# Antibody Fv design against vertebrate phosphomannomutase

Target sequence: MAGARDESVLCLFDVDGTLTPARQKISPDMQDLLQRLRRQVRIGVVGGSDFCKIIEQLGGTVVNQFDYVFAENGLVAYKDGRLFAQQSIQNHLGEEILQEFINYCLAYMSHIRLPRKRGTFIEFRNGMLNVCPVGRSCTQEERLEFYELDKKENIRQKFVEDLRKKFAGKGLVFSIG

Starting Fv, with heavy and light chains each numbered sequentially: VH: QVQLVQSGAEVKKPGSSVKVSCKASGGTLSDYAISWVRQAPGQGLEWMGWIIVNNGITNYAQKFQGRVIITADESSNTAYMELNSLKSEDTAVYYCAKRPGFLVEIDDSDEGFFATIWGQGTMVTVSS VL: DIVLTQTPLSLPVSLGDQASISCRSSQSLLYSDGDNYLHWYLQKPGQSPKLLIYKASNRASGVPDRFSGSGSGTDFTLKISRVEAEDLGVYFCSQTLEVDYITFGAGTKLELK

Predicted starting complex, target first:
């Protein structure tokens, strides 16, 4: 091409039924066609709610083959092979999943009886959501009281195990500090 | 205690590929996000990318775009980093490490979030 | 991307000296929660890096109080009030403000004169 491709145009393709037969892999001929097109315009692909399905159908290098890859209705997005829509936990999860998670945690913690409960049970930090059964407004003394009880009753471990089961595959990574 | 154990040292020719493994023991890999970091001899640390194991979402450093593939196999409790089209400049120790960020912590302590667990490192030598 | 610049790259010392290592960020690392997402690691010869200081000024468990971190925004300092032999190695700063693109400083080698 005697010039740069037209950056004002983006061609978006649906994976199933457009680039592949449903739930099947992309053909080499289609791959070649897409790369010829990419020399002229930006190209992107949109998958349903399952990023792993896009990888299965288009190959493990799919994020490098398209200017844009959208999965999970746009909640997960790549630009030029780089993740760009997951710069915060809020962007990573989306508001619907985030509220489901927070509400589940609050409900779970409402059934835990502790010597003390204070305030600020959920706190957003950069790249992290802190969930604190006692509440972060507790004093150091109250916090230590909880840790001694937790050693005996595995309150946090049981909580994490329950959350891992409930939110399996949702991109949440849990730890106990 | 969770540990990350990496595959052994490799000697590779320019133009070939290497695939380094990182196996979790004492824990479940799907509970983590895993970063890959390399260190050339006498040089600093260079982040290559990460994977969120439970959903397969990856992110790669721009320098390695098109050459690196990070994957995970939950059934074998192992993460992998594959680097293609090797050059002599790719001679380095390659580390896997627990990735900070995108974490839900059931605790009041910030230290655990930033106190990462590193594999022992894998030396990859690229020479003719 | 956020670039971290460490100075000096090499710091020769005698045991018992004070040492000071600088890390400068191309962008502010102060987040809306009031914390600076800048961390310090020590890598001893033949070992993986270990956390010393997290969020600019907090010592990790087991780190002696001769280590202190300070700074905010773009300028950060790690100080060692009295260098011991076990402190020798390479010190790295690292940022986690931009969680998609983790970066490290080039390192500062603390070594005997």

All structures and binding effects here were predicted by computation, and none was measured in an experiment.

## The CDR-H3 loop

The first mutant carried heavy S109D. The starting design had no reliable pose, so the serine had no assignable contacts. In this binder, the change reduced predicted binding and was dropped. The mutant also lacked a reliable pose, leaving no structural explanation.

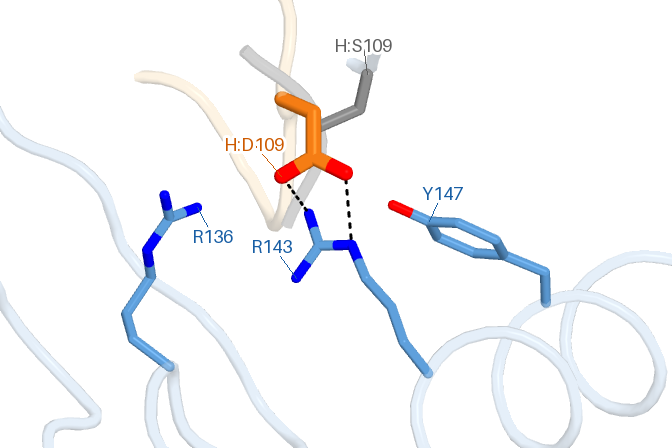
Heavy S109D near target R136, R143 and Y147, with the old side chain gray, the new one orange and target residues blue. In every panel, a dashed line is a polar contact in that particular model; only those that persist from model to model count as bonds in the text.

Heavy V104L lengthened a valine whose partners were likewise unknown. With this change, the binder was expected to bind the target less avidly, so valine stayed. The placement of the Fv remained too uncertain to suggest why.

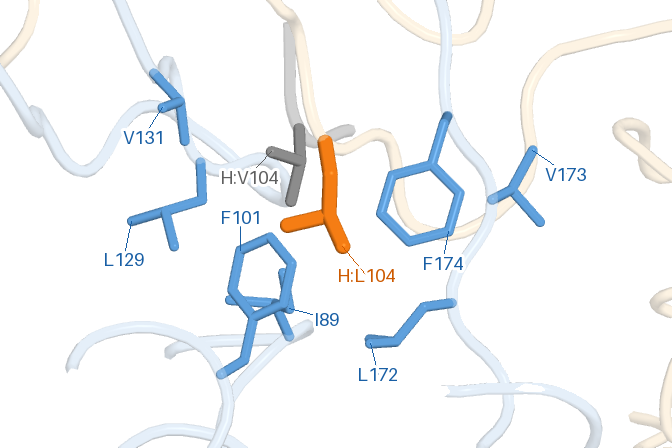
Heavy V104L with target F101, L129, V131 and F174.

Heavy E105S shortened the next residue, a glutamate that also had no known contacts. Relative to the start, it seemed to strongly favor complex formation in the prediction, and the mutant became the best design so far. A credible pose appeared, with the S105 backbone hydrogen-bonded to the backbones of target L129 and V131. The long, charged glutamate had probably hindered the loop from pairing with this target strand.

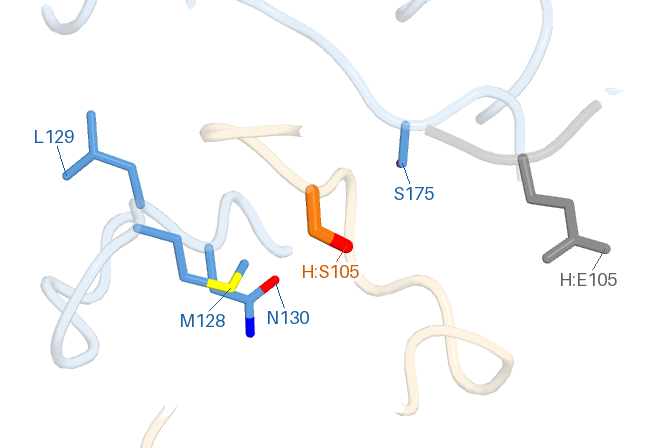
Heavy E105S with target M128, L129, N130 and S175, the old binder laid onto the new pose.

## CDR-H2, the start of CDR-H3 and CDR-L3

Heavy I52K replaced a CDR-H2 isoleucine that made no lasting contact with the target. The change boosted predicted binding and was carried forward. K52 only grazed target I89 and H92, but the pose shifted. Heavy D31 now hydrogen-bonded to the backbone of target G171, and heavy Y32 lay against target V173, while heavy N55 and N54 lost the equivalent contacts. The lysine's own contacts did not explain the gain.

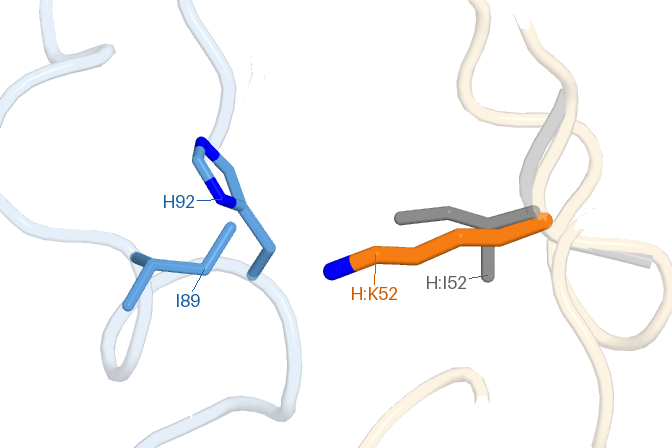
Heavy I52K with target I89 and H92, the old binder laid onto the new pose.

Heavy P100V removed a CDR-H3 proline that rested on target V173. The resulting binder was modelled to bind less avidly, and proline was retained. Valine made no consistent contact, and heavy D31 and I106 lost their hydrogen bonds to target G171 and R156, although heavy D108 gained a salt bridge to target R125. The rigid proline may have helped set the loop's path.

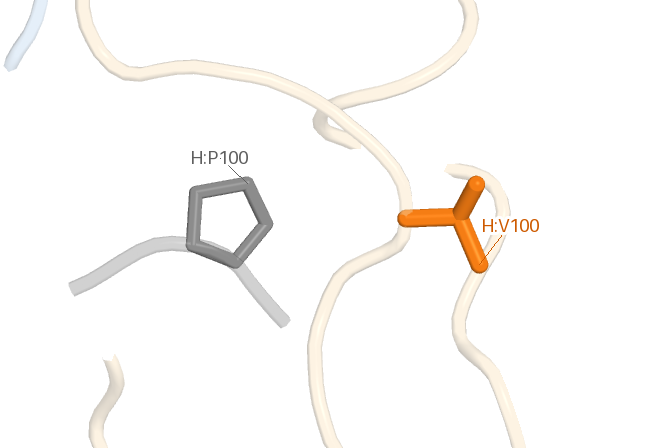
Heavy P100V, the old binder laid onto the new pose, with no target residue close enough to draw.

Light Y101W enlarged a CDR-L3 tyrosine that touched target R82 and hydrogen-bonded to the backbone of target L83. Compared with the best design so far, it left predicted complex formation about the same and was not adopted. Tryptophan kept the R82 contact but lost the hydrogen bond, while heavy N59 gained one to L83. Either aromatic ring apparently suited this site.

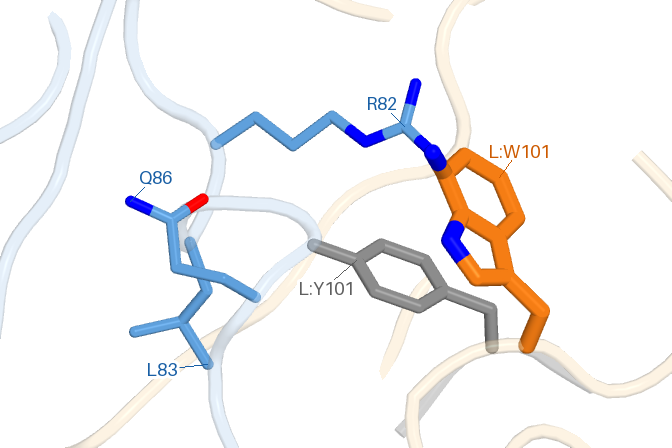
Light Y101W with target R82, L83 and Q86.

## CDR-H3 side chains and the CDR-H2 flank

Heavy I106E put a charge in place of an isoleucine nestled among target V131, P133, R156, F159 and V160, whose backbone hydrogen-bonded to target R156 and S175. In this binder, the change sharply reduced predicted binding and was discarded. No dependable pose remained. Burying a carboxylate among mostly nonpolar side chains was probably too costly, even with an arginine nearby.

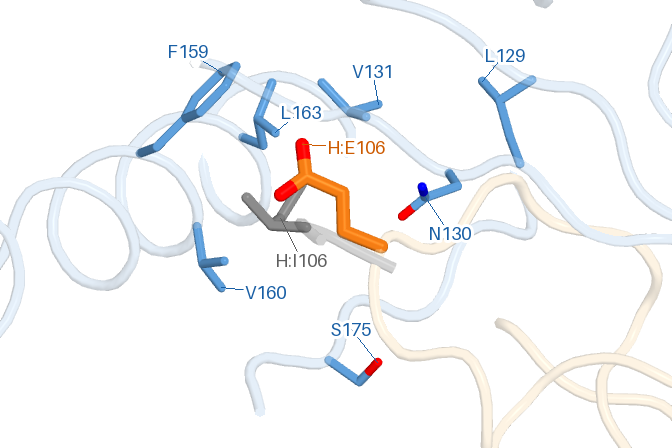
Heavy I106E with target V131, F159, V160 and L163, the mutant laid onto the earlier pose.

Heavy I106T swapped the same isoleucine for a smaller, polar residue that is also beta-branched. With it, the binder was expected to bind far less avidly, so isoleucine stayed. The pose shifted, and threonine kept the backbone pairing with target S175 but packed only against target R156. Together with the glutamate result, this suggested that the pocket needed nonpolar bulk.

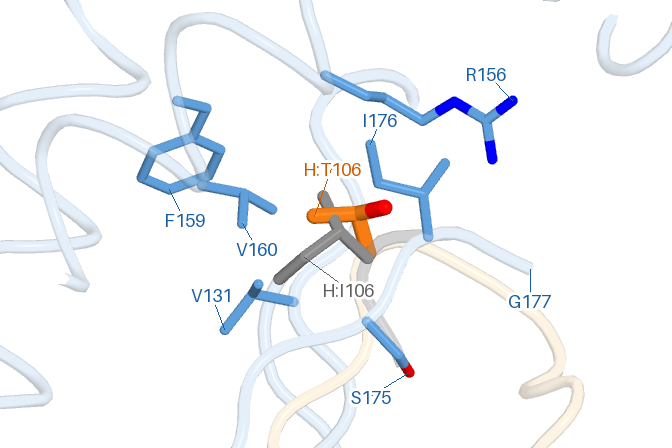
Heavy I106T with target V131, R156, F159, V160 and S175.

Heavy T58I/L103V altered two loops. The T58 backbone had hydrogen-bonded to target Y78, while L103 had lain against target M128 and V173 and paired with the backbone of target L129. Relative to the best design so far, the pair strongly disfavored predicted complex formation and was dropped. Both backbone interactions survived, and I58 added packing with target V63 and Y78, but V103 lost leucine's side-chain contacts. Valine may have been too short, though neither change was tested alone.

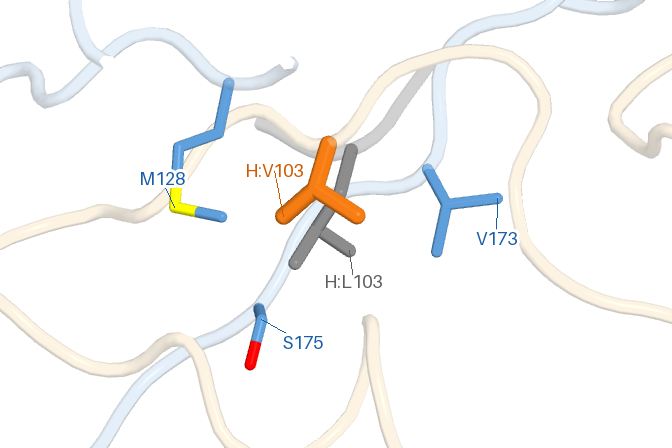
Heavy L103V with target M128, V173 and S175.

Heavy F102Q/V104Y changed the residues on either side of L103. F102 had sat among target Q90, L93, G127, M128, L129 and L172, and V104 against target F101 and F174, both also making backbone hydrogen bonds to the target. The changes greatly reduced computed binding and were not kept. The mutant had no trustworthy pose. Glutamine may have left a hydrophobic site unfilled, or tyrosine may have crowded its own, but their effects could not be separated.

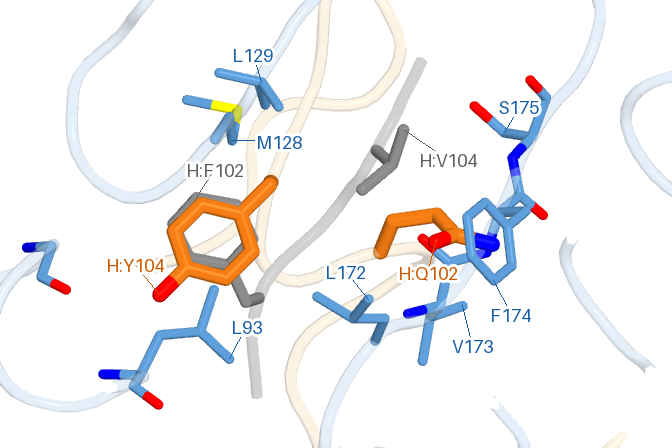
Heavy F102Q/V104Y with target L93, L129, L172 and F174, the mutant laid onto the earlier pose.

Heavy N54F/I57K lay in CDR-H2, where N54 had brushed target G169, K170 and G171, and I57 had contacted target F51 and V76. With these changes, the binder was predicted to bind much as before, and they were not adopted. In a shifted pose, F54 settled against target H92, K170 and G171, while K57 found no stable partner. Gains and losses may have cancelled, or this flank may have contributed little.

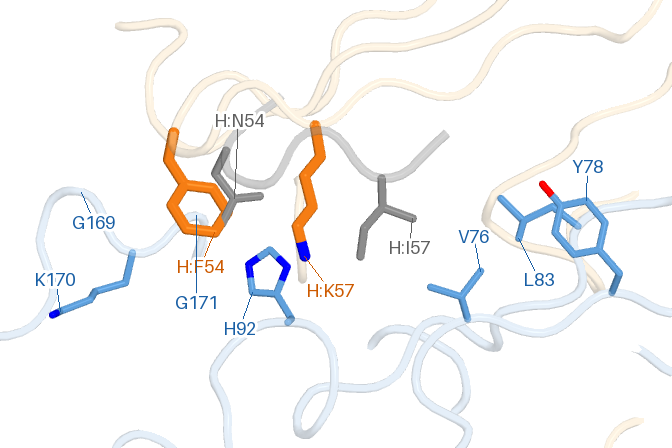
Heavy N54F/I57K with target V76, H92, K170 and G171.

## Along the length of CDR-H3

Heavy G101A/G112L replaced two glycines, the first just reaching target G171 and the second making no persistent contact. Together they seemed to favor complex formation in the model, and the mutant became the best design so far. A101 skimmed target H92, L112 packed against target S175, and heavy D108 gained a salt bridge to target R125. Added packing or a stiffer loop could have helped, but neither change could be credited individually.

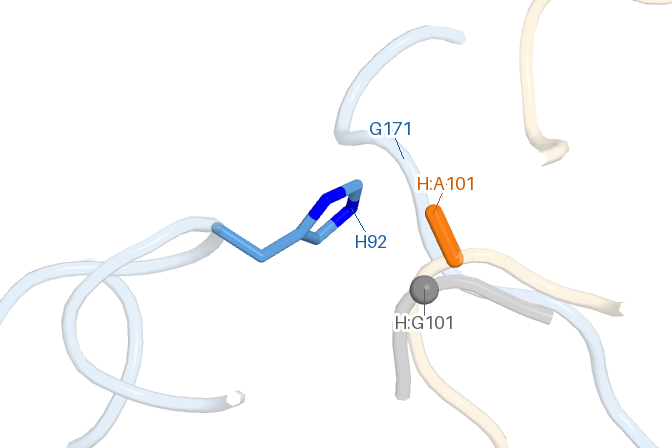
Heavy G101A with target H92 and G171.

Heavy D107E/D108N lengthened one aspartate and neutralized the next. D107 had formed a salt bridge with target R143 and a hydrogen bond with target Y147. D108 had bridged to target R125, R136 and R143, despite lying near target E123. In this binder, the pair reduced predicted binding, so both aspartates stayed. E107 gained packing with target C132, P133, V134 and F146, but neither new residue formed a salt bridge. Lost charge pairing was the likely cost, though the changes were only tested together.

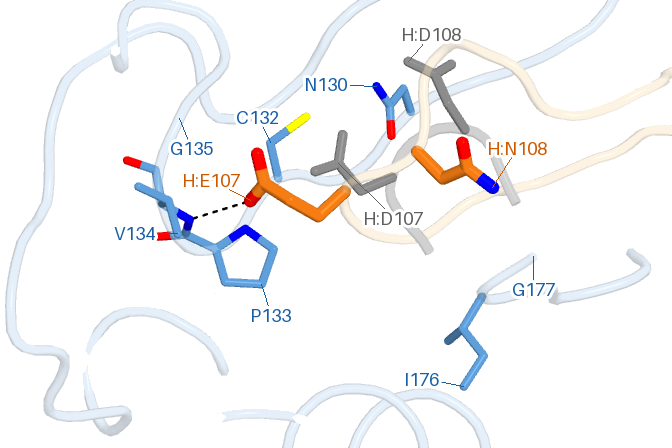
Heavy D107E/D108N with target N130, C132, P133 and V134.

Heavy I106T was then tried with A101 and L112 in place, where the isoleucine touched target V131, R156, V160 and I176. With threonine, the binder was again expected to bind less avidly, though by a smaller margin, and the change was dropped. T106 added a hydrogen bond to the backbone of target S175 but lost the packing with V131, V160 and I176. The polar contact apparently could not replace hydrophobic burial.

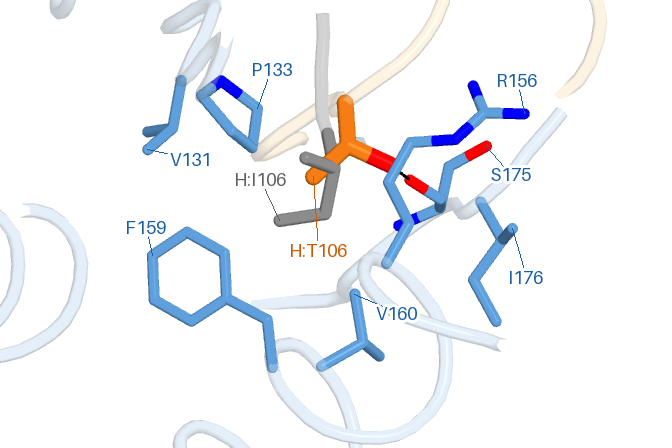
Heavy I106T with target V131, R156, V160, S175 and I176.

Heavy F102H exchanged the ring enclosed by target I89, H92, L93, G127, M128, L129 and L172 for a smaller, polar one. Relative to the best design so far, it strongly disfavored predicted complex formation and was discarded. The pose shifted, leaving histidine against target M128, V173, F174 and S175, and heavy D31 and Y32 lost their contacts with target G171 and V173. As the glutamine-containing mutant had hinted, the site probably needed a large nonpolar group.

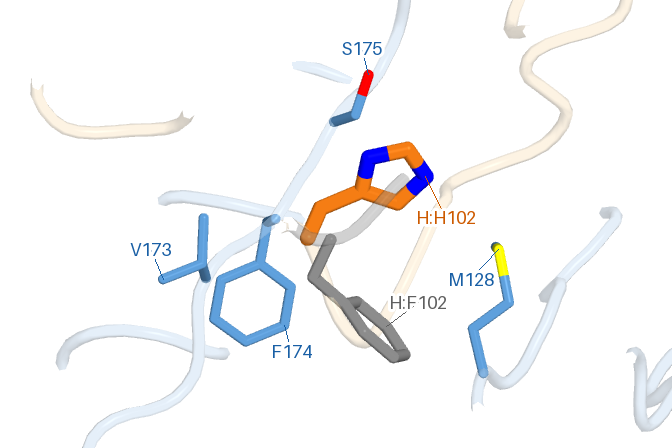
Heavy F102H with target M128, V173, F174 and S175, the old binder laid onto the new pose.

## The whole interface

The best design overall carried heavy I52K/G101A/E105S/G112L. It had a confidently modelled interface and was predicted to bind far better than the start.

Its sequence: VH: QVQLVQSGAEVKKPGSSVKVSCKASGGTLSDYAISWVRQAPGQGLEWMGWIKVNNGITNYAQKFQGRVIITADESSNTAYMELNSLKSEDTAVYYCAKRPAFLVSIDDSDELFFATIWGQGTMVTVSS VL: DIVLTQTPLSLPVSLGDQASISCRSSQSLLYSDGDNYLHWYLQKPGQSPKLLIYKASNRASGVPDRFSGSGSGTDFTLKISRVEAEDLGVYFCSQTLEVDYITFGAGTKLELK

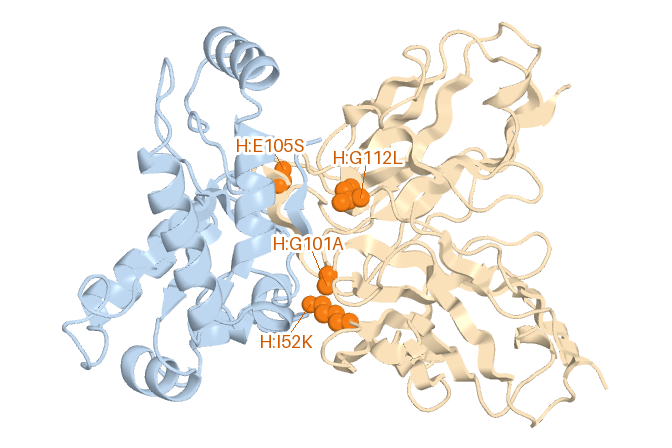
The whole final complex, with the target pale blue, the binder pale orange and side chains that differ from the start as orange spheres.

The predictions favored an extended CDR-H3, with heavy residues 102 to 107 pairing with the target backbone at L129 and V131 on one side and V173 and S175 on the other. Nonpolar side chains anchored it: heavy F102 near target L93 and L172, heavy V104 against target F101 and F174, and heavy I106 against target V131 and V160. Heavy P100 and L103 added packing on target V173.

The models also preferred a small serine at heavy 105, the alanine and leucine pair at heavy 101 and 112, and lysine at heavy 52, the last for unclear reasons. Aspartates at heavy 107 and 108 suited the basic patch of target R125, R136 and R143. The changes to avoid, by these predictions, were polar or charged residues at heavy 102 or 106, glutamate at heavy 105, and loss of that charge pairing.